User: A histidine follows two leucines in a loop of my target, a RidA family protein from Pseudomonadota. What helps a 65-residue minibinder hold on there?

Target: MPLDPATGACPVRQPSPPPPQGLYVPARRHNDLVFVSGMTPRRNGVLLHAGQVAADAPAELYEEAVRLATGNALQAAETQLRSAERIASVVSLTVYVNAPPGFTRHSQIADIASRHIQDRLPAVLPSRAAIGVASLPGNAVVEISMIASVSSGD

Starting binder: QEENQEKANKTVQKIQKLEKELIDKGSSGEKELRKELKENGFSPEVQEMWLRQYRAYVKWYKKKQ

Folding the sequences together gives this model.
Amino acid sequence: MPLDPATGACPVRQPSPPPPQGLYVPARRHNDLVFVSGMTPRRNGVLLHAGQVAADAPAELYEEAVRLATGNALQAAETQLRSAERIASVVSLTVYVNAPPGFTRHSQIADIASRHIQDRLPAVLPSRAAIGVASLPGNAVVEISMIASVSSGD
Amino acid sequence: QEENQEKANKTVQKIQKLEKELIDKGSSGEKELRKELKENGFSPEVQEMWLRQYRAYVKWYKKKQ
């Protein structure tokens, strides 16, 4: 079947999300929803942002980590698109923060993810949780999962 | 594959330590960090990402003093 080069959908060279670090897939599609596994700020298999957030640090210190993890999640969602489809929105966003006791700026860190999504998609903001956790895989500073919706190009 | 990932992780840790040594050097610290990232094979995109984070880190550190 010839491709539709105007949409760039299938088989568009898809972004390369981080490979899974276990017995799961990066994303799984069910009908028009894509369930995206938790993504850490990896590039080419390398975790570029590790360690616990500093209790007194402003959220902007973690902008690159959150943007990279969010981008990885969107790339994983994009692998589930068919011809002429696009990610229409992020329906649900969960941001896990590797946080010490006393850290209180979870929402400000998560806002970086929300803004990155807004920069990439012309859609309403997702529902969201921003959660501090005692540890994350590989000692990642953040982990991001999402549920995305798909729509046809028409 | 696991070998390459472990090497990359050690390199990341080395550069993170270097950031602490460079924090008081202003623009020469930034130049040195970029050089180290380039010499260790990080792409221009990763170099810029890292430098943006470093600048935020330096800004925060200076406010704490």
């Amino acid at each position: 079947m010839p491709l539709d080069p105007a949409t760039g959908a299938c088989p568009v060279r898809q972004p390369s999300p981080p490979p899974p670090q276990g017995l799961y897939v990066p994303a799984r599609r069910h009908n028009d929803l894509v369930f995206v596994s938790g993504m850490t700020p990896r590039r080419n298999g390398v975790l570029l942002h590790a360690g616990q957030v500093a209790a007194d640090a402003p959220a902007e210190l973690y902008e690159e980590a959150v943007r990279l993890a969010t981008g990885n999640a969107l790339q994983a969602a994009e692998t589930q698109l068919r011809s002429a489809e696009r990610i229409a929105s992020v329906v649900s966003l969960t941001v896990y923060v590797n946080a010490p006791p006393g850290f209180t700026r979870h929402s400000q860190i998560a806002d970086i993810a929300s803004r990155h999504i807004q920069d990439r998609l012309p859609a309403v903001l997702p529902s969201r949780a921003a959660i501090g956790v005692a540890s994350l895989p590989g000692n990642a500073v953040v982990e991001i999962s999402m549920i995305a919706s798909v729509s046809s190009g028409d | 594959q696991e070998e390459n990932q472990e090497k990359a992780n050690k390199t990341v840790q080395k550069i993170q330590k270097l950031e602490k040594e460079l924090i008081d050097k202003g623009s020469s610290g930034e130049k040195e960090l970029r050089k180290e990232l380039k010499e260790n094979g990080f792409s221009p995109e990763v170099q810029e990402m890292w430098l943006r984070q470093y600048r935020a880190y330096v800004k925060w550190y200076k406010k704490k003093q």

Advisor: That histidine is target H49, and the binder meets its loop and a nearby helix mainly through its own third helix. Every structure and binding outcome here comes from computation, not measurement.

User: Binder W60, in helix 3, rests against target A54, D56, A57, P58 and L61. What is the expected binding outcome of W60K?

Advisor: Probably greatly diminished binding, so the starting design remains the running best. The candidate cannot be placed reliably on the target. A thin, charged lysine presumably cannot cover the largely nonpolar patch that suits tryptophan's broad ring.

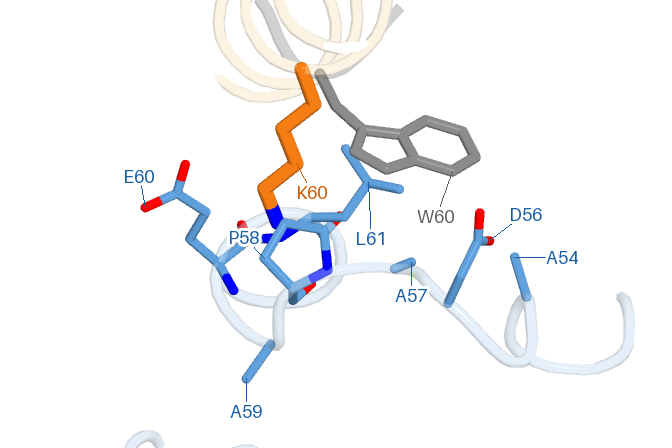
W60K laid onto the earlier pose near target A54, D56, A57, P58 and L61, with the old side chain gray, the new one orange and target residues blue. Only one of the repeated predictions is pictured each time, with dashes for its possible hydrogen bonds; the description keeps to bonds found in a majority of the models.

User: Binder E45, R52 and K64 form salt bridges with target R43, E64 and D56 respectively, while binder A56 grazes target L61. What happens to binding with E45K/R52Q/A56I/K64Y?

Advisor: It likely goes down sharply, and the changes are dropped. No dependable bound arrangement emerges. Removing three charge pairs and putting lysine near target R43 is a plausible cause, though no change is tested alone.

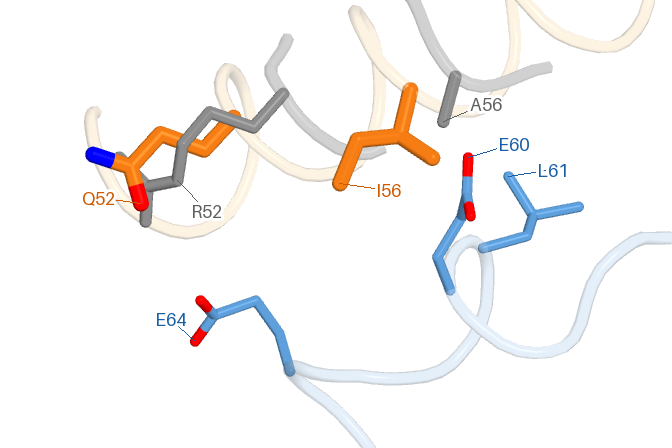
A56I and R52Q beside target E60, L61 and E64.

User: Binder Q5 skims target Q21, R42 and G45, binder V12 skims target V46, L47 and L48, and binder K64 pairs with target D56. How does Q5K/V12F/K64R alter the interaction?

Advisor: The predicted interaction is greatly diminished, so the starting design stays. Phenylalanine may be too bulky against the target loop, but without a trustworthy pose that is a guess.

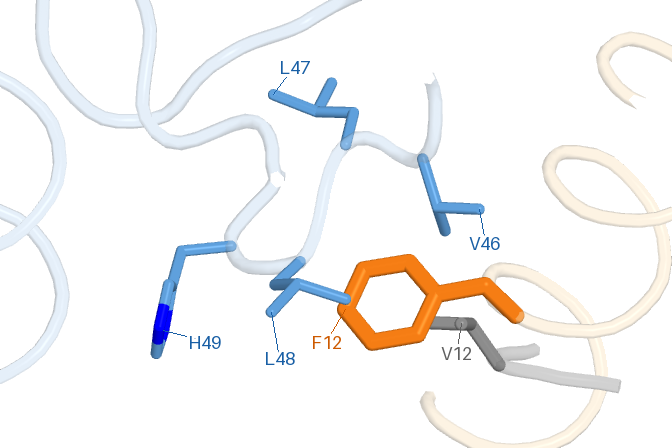
V12F beside target V46, L47, L48 and H49.

User: Binder N9, in helix 1, only just reaches target L47. Does N9Q damage the interface?

Advisor: No, it likely benefits binding, and this candidate becomes the running best. Binder Q9 lies against target L47 and hydrogen bonds to its backbone. Binder V12 and W50 also settle onto target L48, and binder Q16 bonds to the backbone of target A50. One extra methylene apparently lets the amide reach the loop's exposed backbone, helping its neighbours into place.

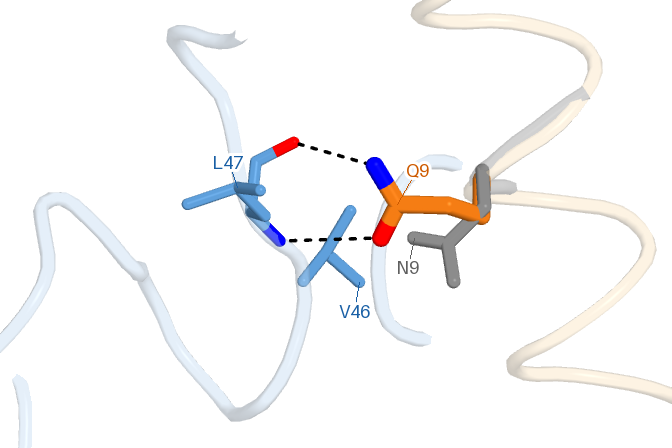
N9Q beside target V46 and L47, with the old binder laid onto the new pose.

User: Binder A8 touches target V46, and binder V12 touches target L48. Binder G41, in a loop, has no lasting contact, and A56 grazes target E60 and L61. If built, would A8F/V12I/G41K/A56L beat the running best?

Advisor: Probably not; it is predicted to fall short and is set aside. Binder F8 adds target L3 and P5, I12 adds target V46, K41 brushes target L3, and L56 leans on target E60. However, binder W50 loses its packing against target L48, as does binder R52 against target E64. The added bulk may displace more useful contacts than it creates.

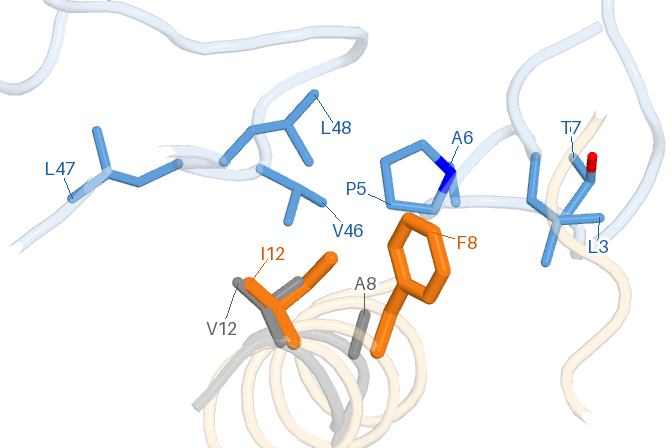
A8F and V12I with target L3, P5, V46 and L48.

User: Binder A8 sits against target V46, Q9 holds the backbone of target L47, and binder G41 has no regular partner. Verdict on A8D/Q9E/G41L?

Advisor: Likely detrimental, so none is kept. Binder D8 still meets target V46, and binder L41 stays free. Binder E9 trades the backbone bond for a salt bridge with target R42, while binder Q16 loses its bond to target A50. Unlike glutamine, a charged glutamate cannot donate a hydrogen bond, which may contribute.

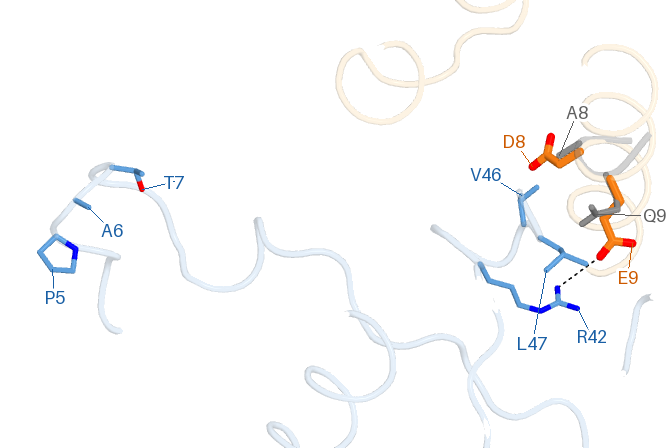
Q9E and A8D with target R42, V46 and L47.

User: Binder Q16, in helix 1, hydrogen bonds to the backbone of target A50. What outcome is expected from Q16Y?

Advisor: Probably about unchanged binding, so the running best keeps Q16. The tyrosine bonds to the backbone of target L48 instead, while binder V46 slips off target R43 and binder W50 off target L48. Exchanging one backbone bond for another seems to bring no net gain.

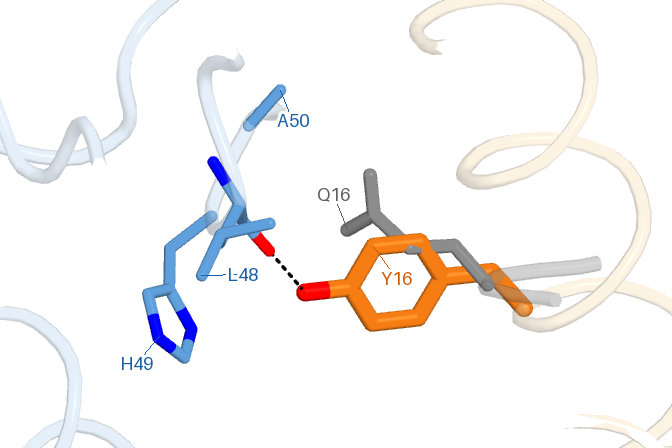
Q16Y beside target L48, H49 and A50.

User: Binder V12 and Q16 contact target L48 and A50, and binder R52 and K64 pair with target E64 and D56. What happens to binding with V12L/Q16Y/R52H/K64H?

Advisor: It likely falls a long way, and the running best stands. The binder's placement becomes uncertain. Histidine is short and mostly uncharged at neutral pH, so both salt bridges are probably lost. Q16Y alone is about neutral, which points toward the other changes or the combination.

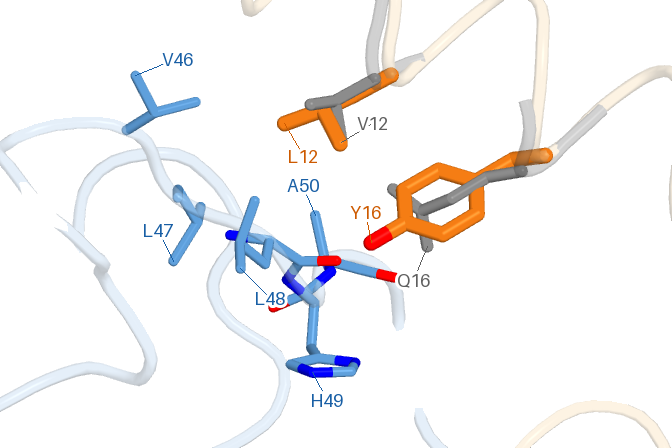
Q16Y and V12L laid onto the earlier pose, along target V46 through A50.

User: Binder G41 makes no consistent contact from its loop. How does G41K alone alter the interaction?

Advisor: It is predicted to leave the interaction essentially unaltered and is not carried forward. Binder V12 picks up target V46, but the lysine finds no stable partner, which probably explains the lack of effect.

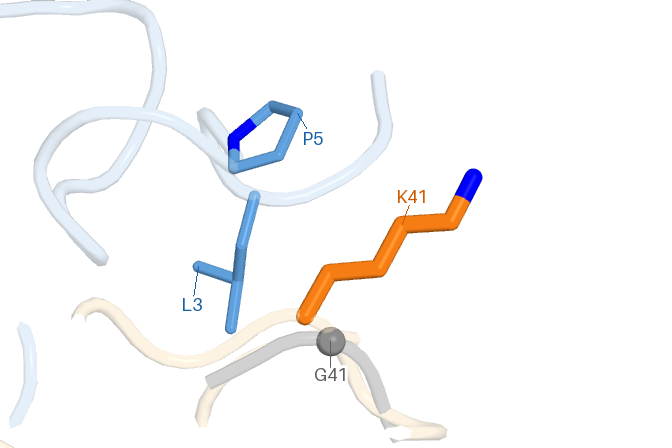
G41K with target L3 and P5.

User: Binder A56, in helix 3, lies at the edge of contact with target E60 and L61. Does A56V harm the interface?

Advisor: No, binding likely benefits, and A56V joins the running best. Valine now packs against both target residues, probably filling a small gap with its two extra methyl groups. Isoleucine and leucine appear here only among other changes, so whether they are too large is unresolved.

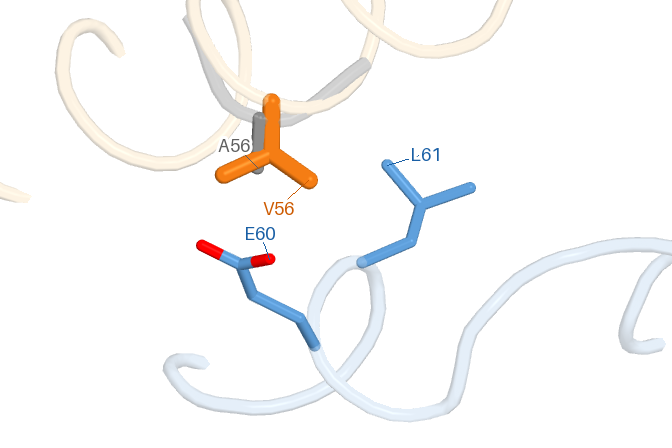
A56V beside target E60 and L61.

User: Binder F42 brushes target L48, Q53 hydrogen bonds to target H49, Y57 rests on target L61, and K64 pairs with target D56. Would F42M/Q53L/Y57S/K64R outdo the running best?

Advisor: Probably not; weaker binding is predicted, and the candidate is dropped. Binder L53 moves to target L61, which binder S57 now hardly reaches. Binder M42 has no lasting contact, and R64 keeps the salt bridge. Binder Q16 also loses its bond to target A50, which may matter, but the contacts do not single out a responsible change.

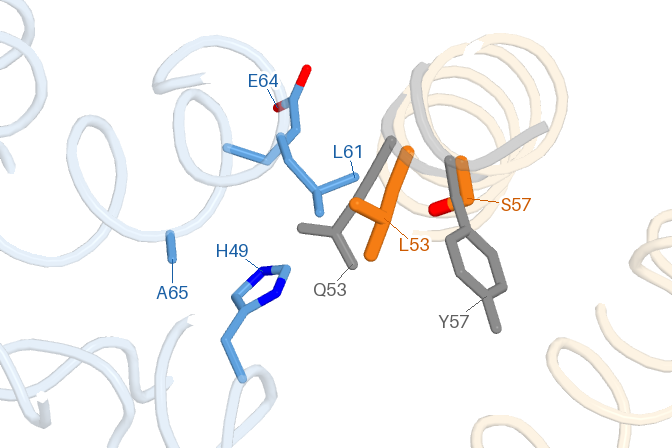
Q53L and Y57S with target H49, L61 and E64.

User: Binder Q1 and E2 make no sustained contact, while W50, in helix 3, lies against target L48. Verdict on Q1G/E2F/W50Y?

Advisor: Likely beneficial, and all three carry forward. Binder Y50 packs against target L48 and H49 and hydrogen bonds to that leucine's backbone. Tyrosine plausibly suits this loop by offering a ring to its side chains and a hydroxyl to its backbone. Binder G1 and F2 remain off the interface, though their contribution cannot be excluded.

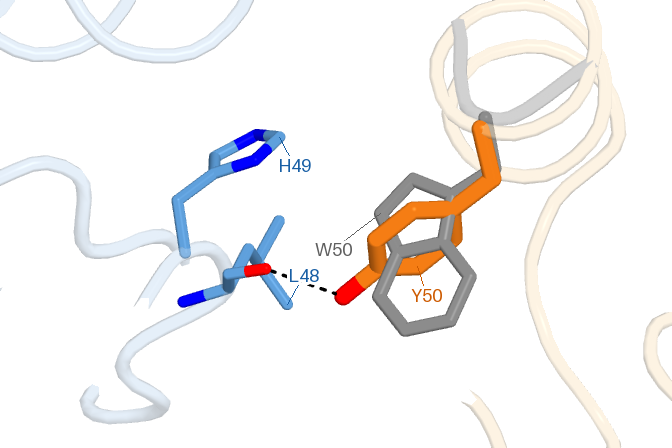
W50Y beside target L48 and H49, with the old binder laid onto the new pose.

User: Binder Q5 skims target N44 and G45, binder S43 sits in a loop without a partner, and Q53 bonds to target H49. How does Q5I/S43E/Q53V alter the interaction?

Advisor: The predicted interaction is enhanced, making this the running best. Binder I5 rests on target G45, E43 forms a salt bridge with target R43, and V53 packs against target E64. Target H49 loses its bond and exchanges contact with binder Y50 for binder Q16. Binder R52 loses its packing against target E64, and binder W60 a backbone bond to target D56. The new charge pair and nonpolar contacts may together outweigh those losses.

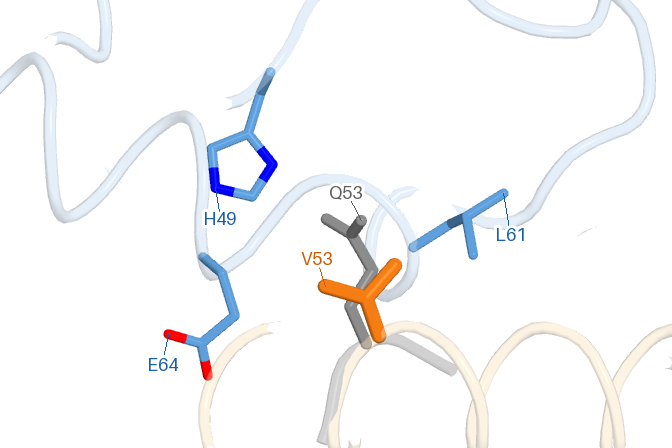
Q53V with target H49, L61 and E64.

User: Binder Q13 and E19, in helix 1, and E36, in helix 2, have no regular target partners, while Y57 leans on target L61. Does Q13N/E19L/E36Q/Y57A damage the interface?

Advisor: No, it likely benefits binding, and all four enter the running best. The first three positions stay out of contact, and binder A57 merely grazes target L61. Binder W60 regains its backbone bond to target D56, and binder V12 replaces A8 against target V46. Removing the tyrosine might let the tryptophan settle, but the contacts do not clearly explain the gain.

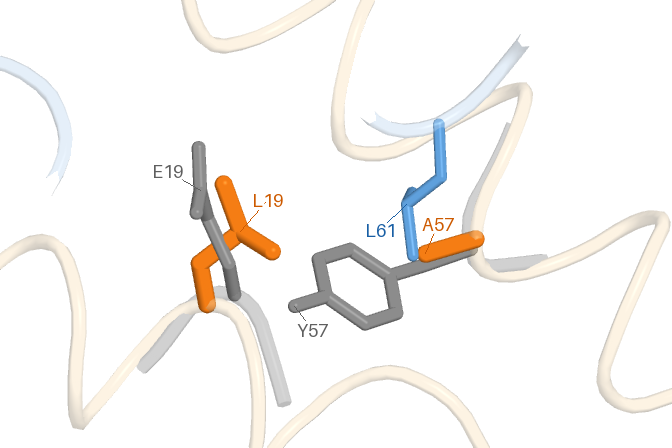
Y57A and E19L with target L61.

User: Binder I5 now only brushes target G45 and V46, binder E43 pairs with target R43, and binder Y50 both touches target L48 and bonds to its backbone. Would I5F/E43A/Y50M beat the running best?

Advisor: Probably not; it is expected to fall short and is discarded. Binder F5 lies on target G45 and binder M50 on target L48, but the salt bridge and the hydroxyl's bond are gone. Binder Q16 also shifts its backbone bond from target A50 to L48. Nonpolar packing apparently cannot make up for the missing polar contacts.

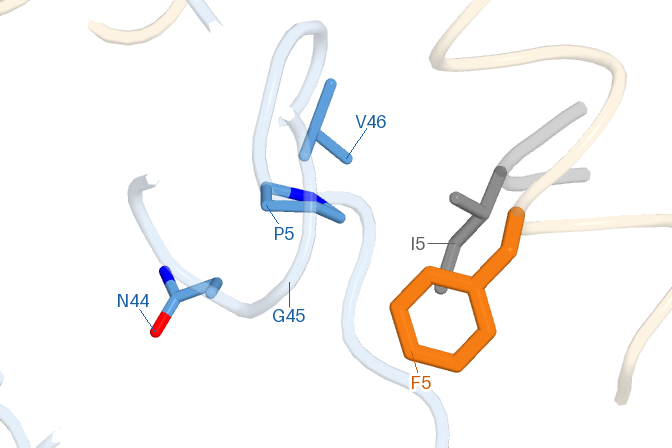
I5F near target P5, N44, G45 and V46.

User: Binder I5, early in helix 1, makes only glancing contact with target G45 and V46. Verdict on I5R?

Advisor: Likely neutral, so I5 stays. Arginine rests against target G45 without gaining a salt bridge, suggesting that this peripheral position tolerates quite different side chains.

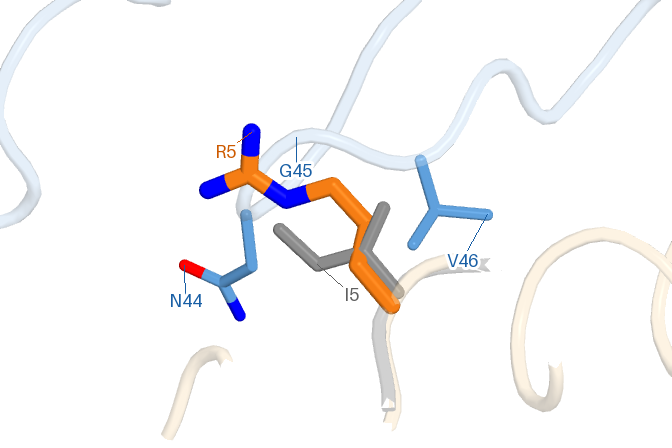
I5R near target N44, G45 and V46.

User: Which design is best overall?

Advisor: The one carrying Q1G/E2F/Q5I/N9Q/Q13N/E19L/E36Q/S43E/W50Y/Q53V/A56V/Y57A. It is predicted to bind far better than the start, with a confidently modelled interface.

Final binder: GFENIEKAQKTVNKIQKLLKELIDKGSSGEKELRKQLKENGFEPEVQEMYLRVYRVAVKWYKKKQ

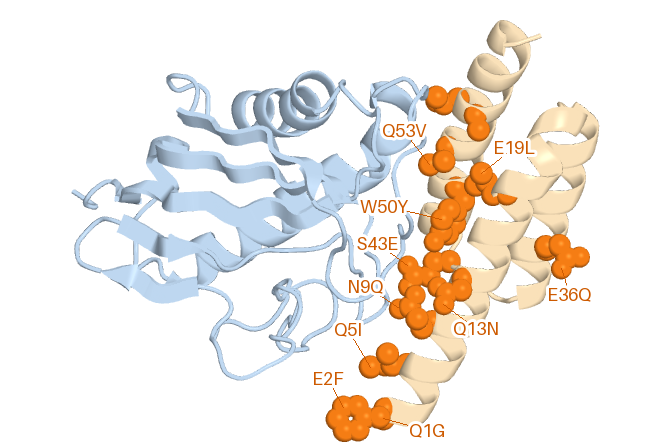
The whole final complex, with the target pale blue, the binder pale orange and side chains that differ from the start as orange spheres.

User: What does this target want from a binder?

Advisor: Along the target loop, the predictions favor neutral side chains that reach its backbone: binder Q9, Y50 and Q16 bond to target L47, L48 and A50 respectively. Nonpolar binder V12 and M49 help cover target L48.

On helix 3, they favor a broad aromatic, binder W60, over the patch from target A54 to L61, with compact valines at binder 53 and 56 against the target helix. Complementary charges surround these contacts: binder E43 and E45 for target R43, binder R52 for target E64, and binder K64 for target D56.

The clearest evidence concerns binder Q9, V56 and W60, each isolated by a single change. The predictions argue against lysine at binder 60 and, less certainly because those changes come in groups, against removing salt bridges, giving up the loop's backbone bonds or crowding binder positions 8 and 12 with large rings.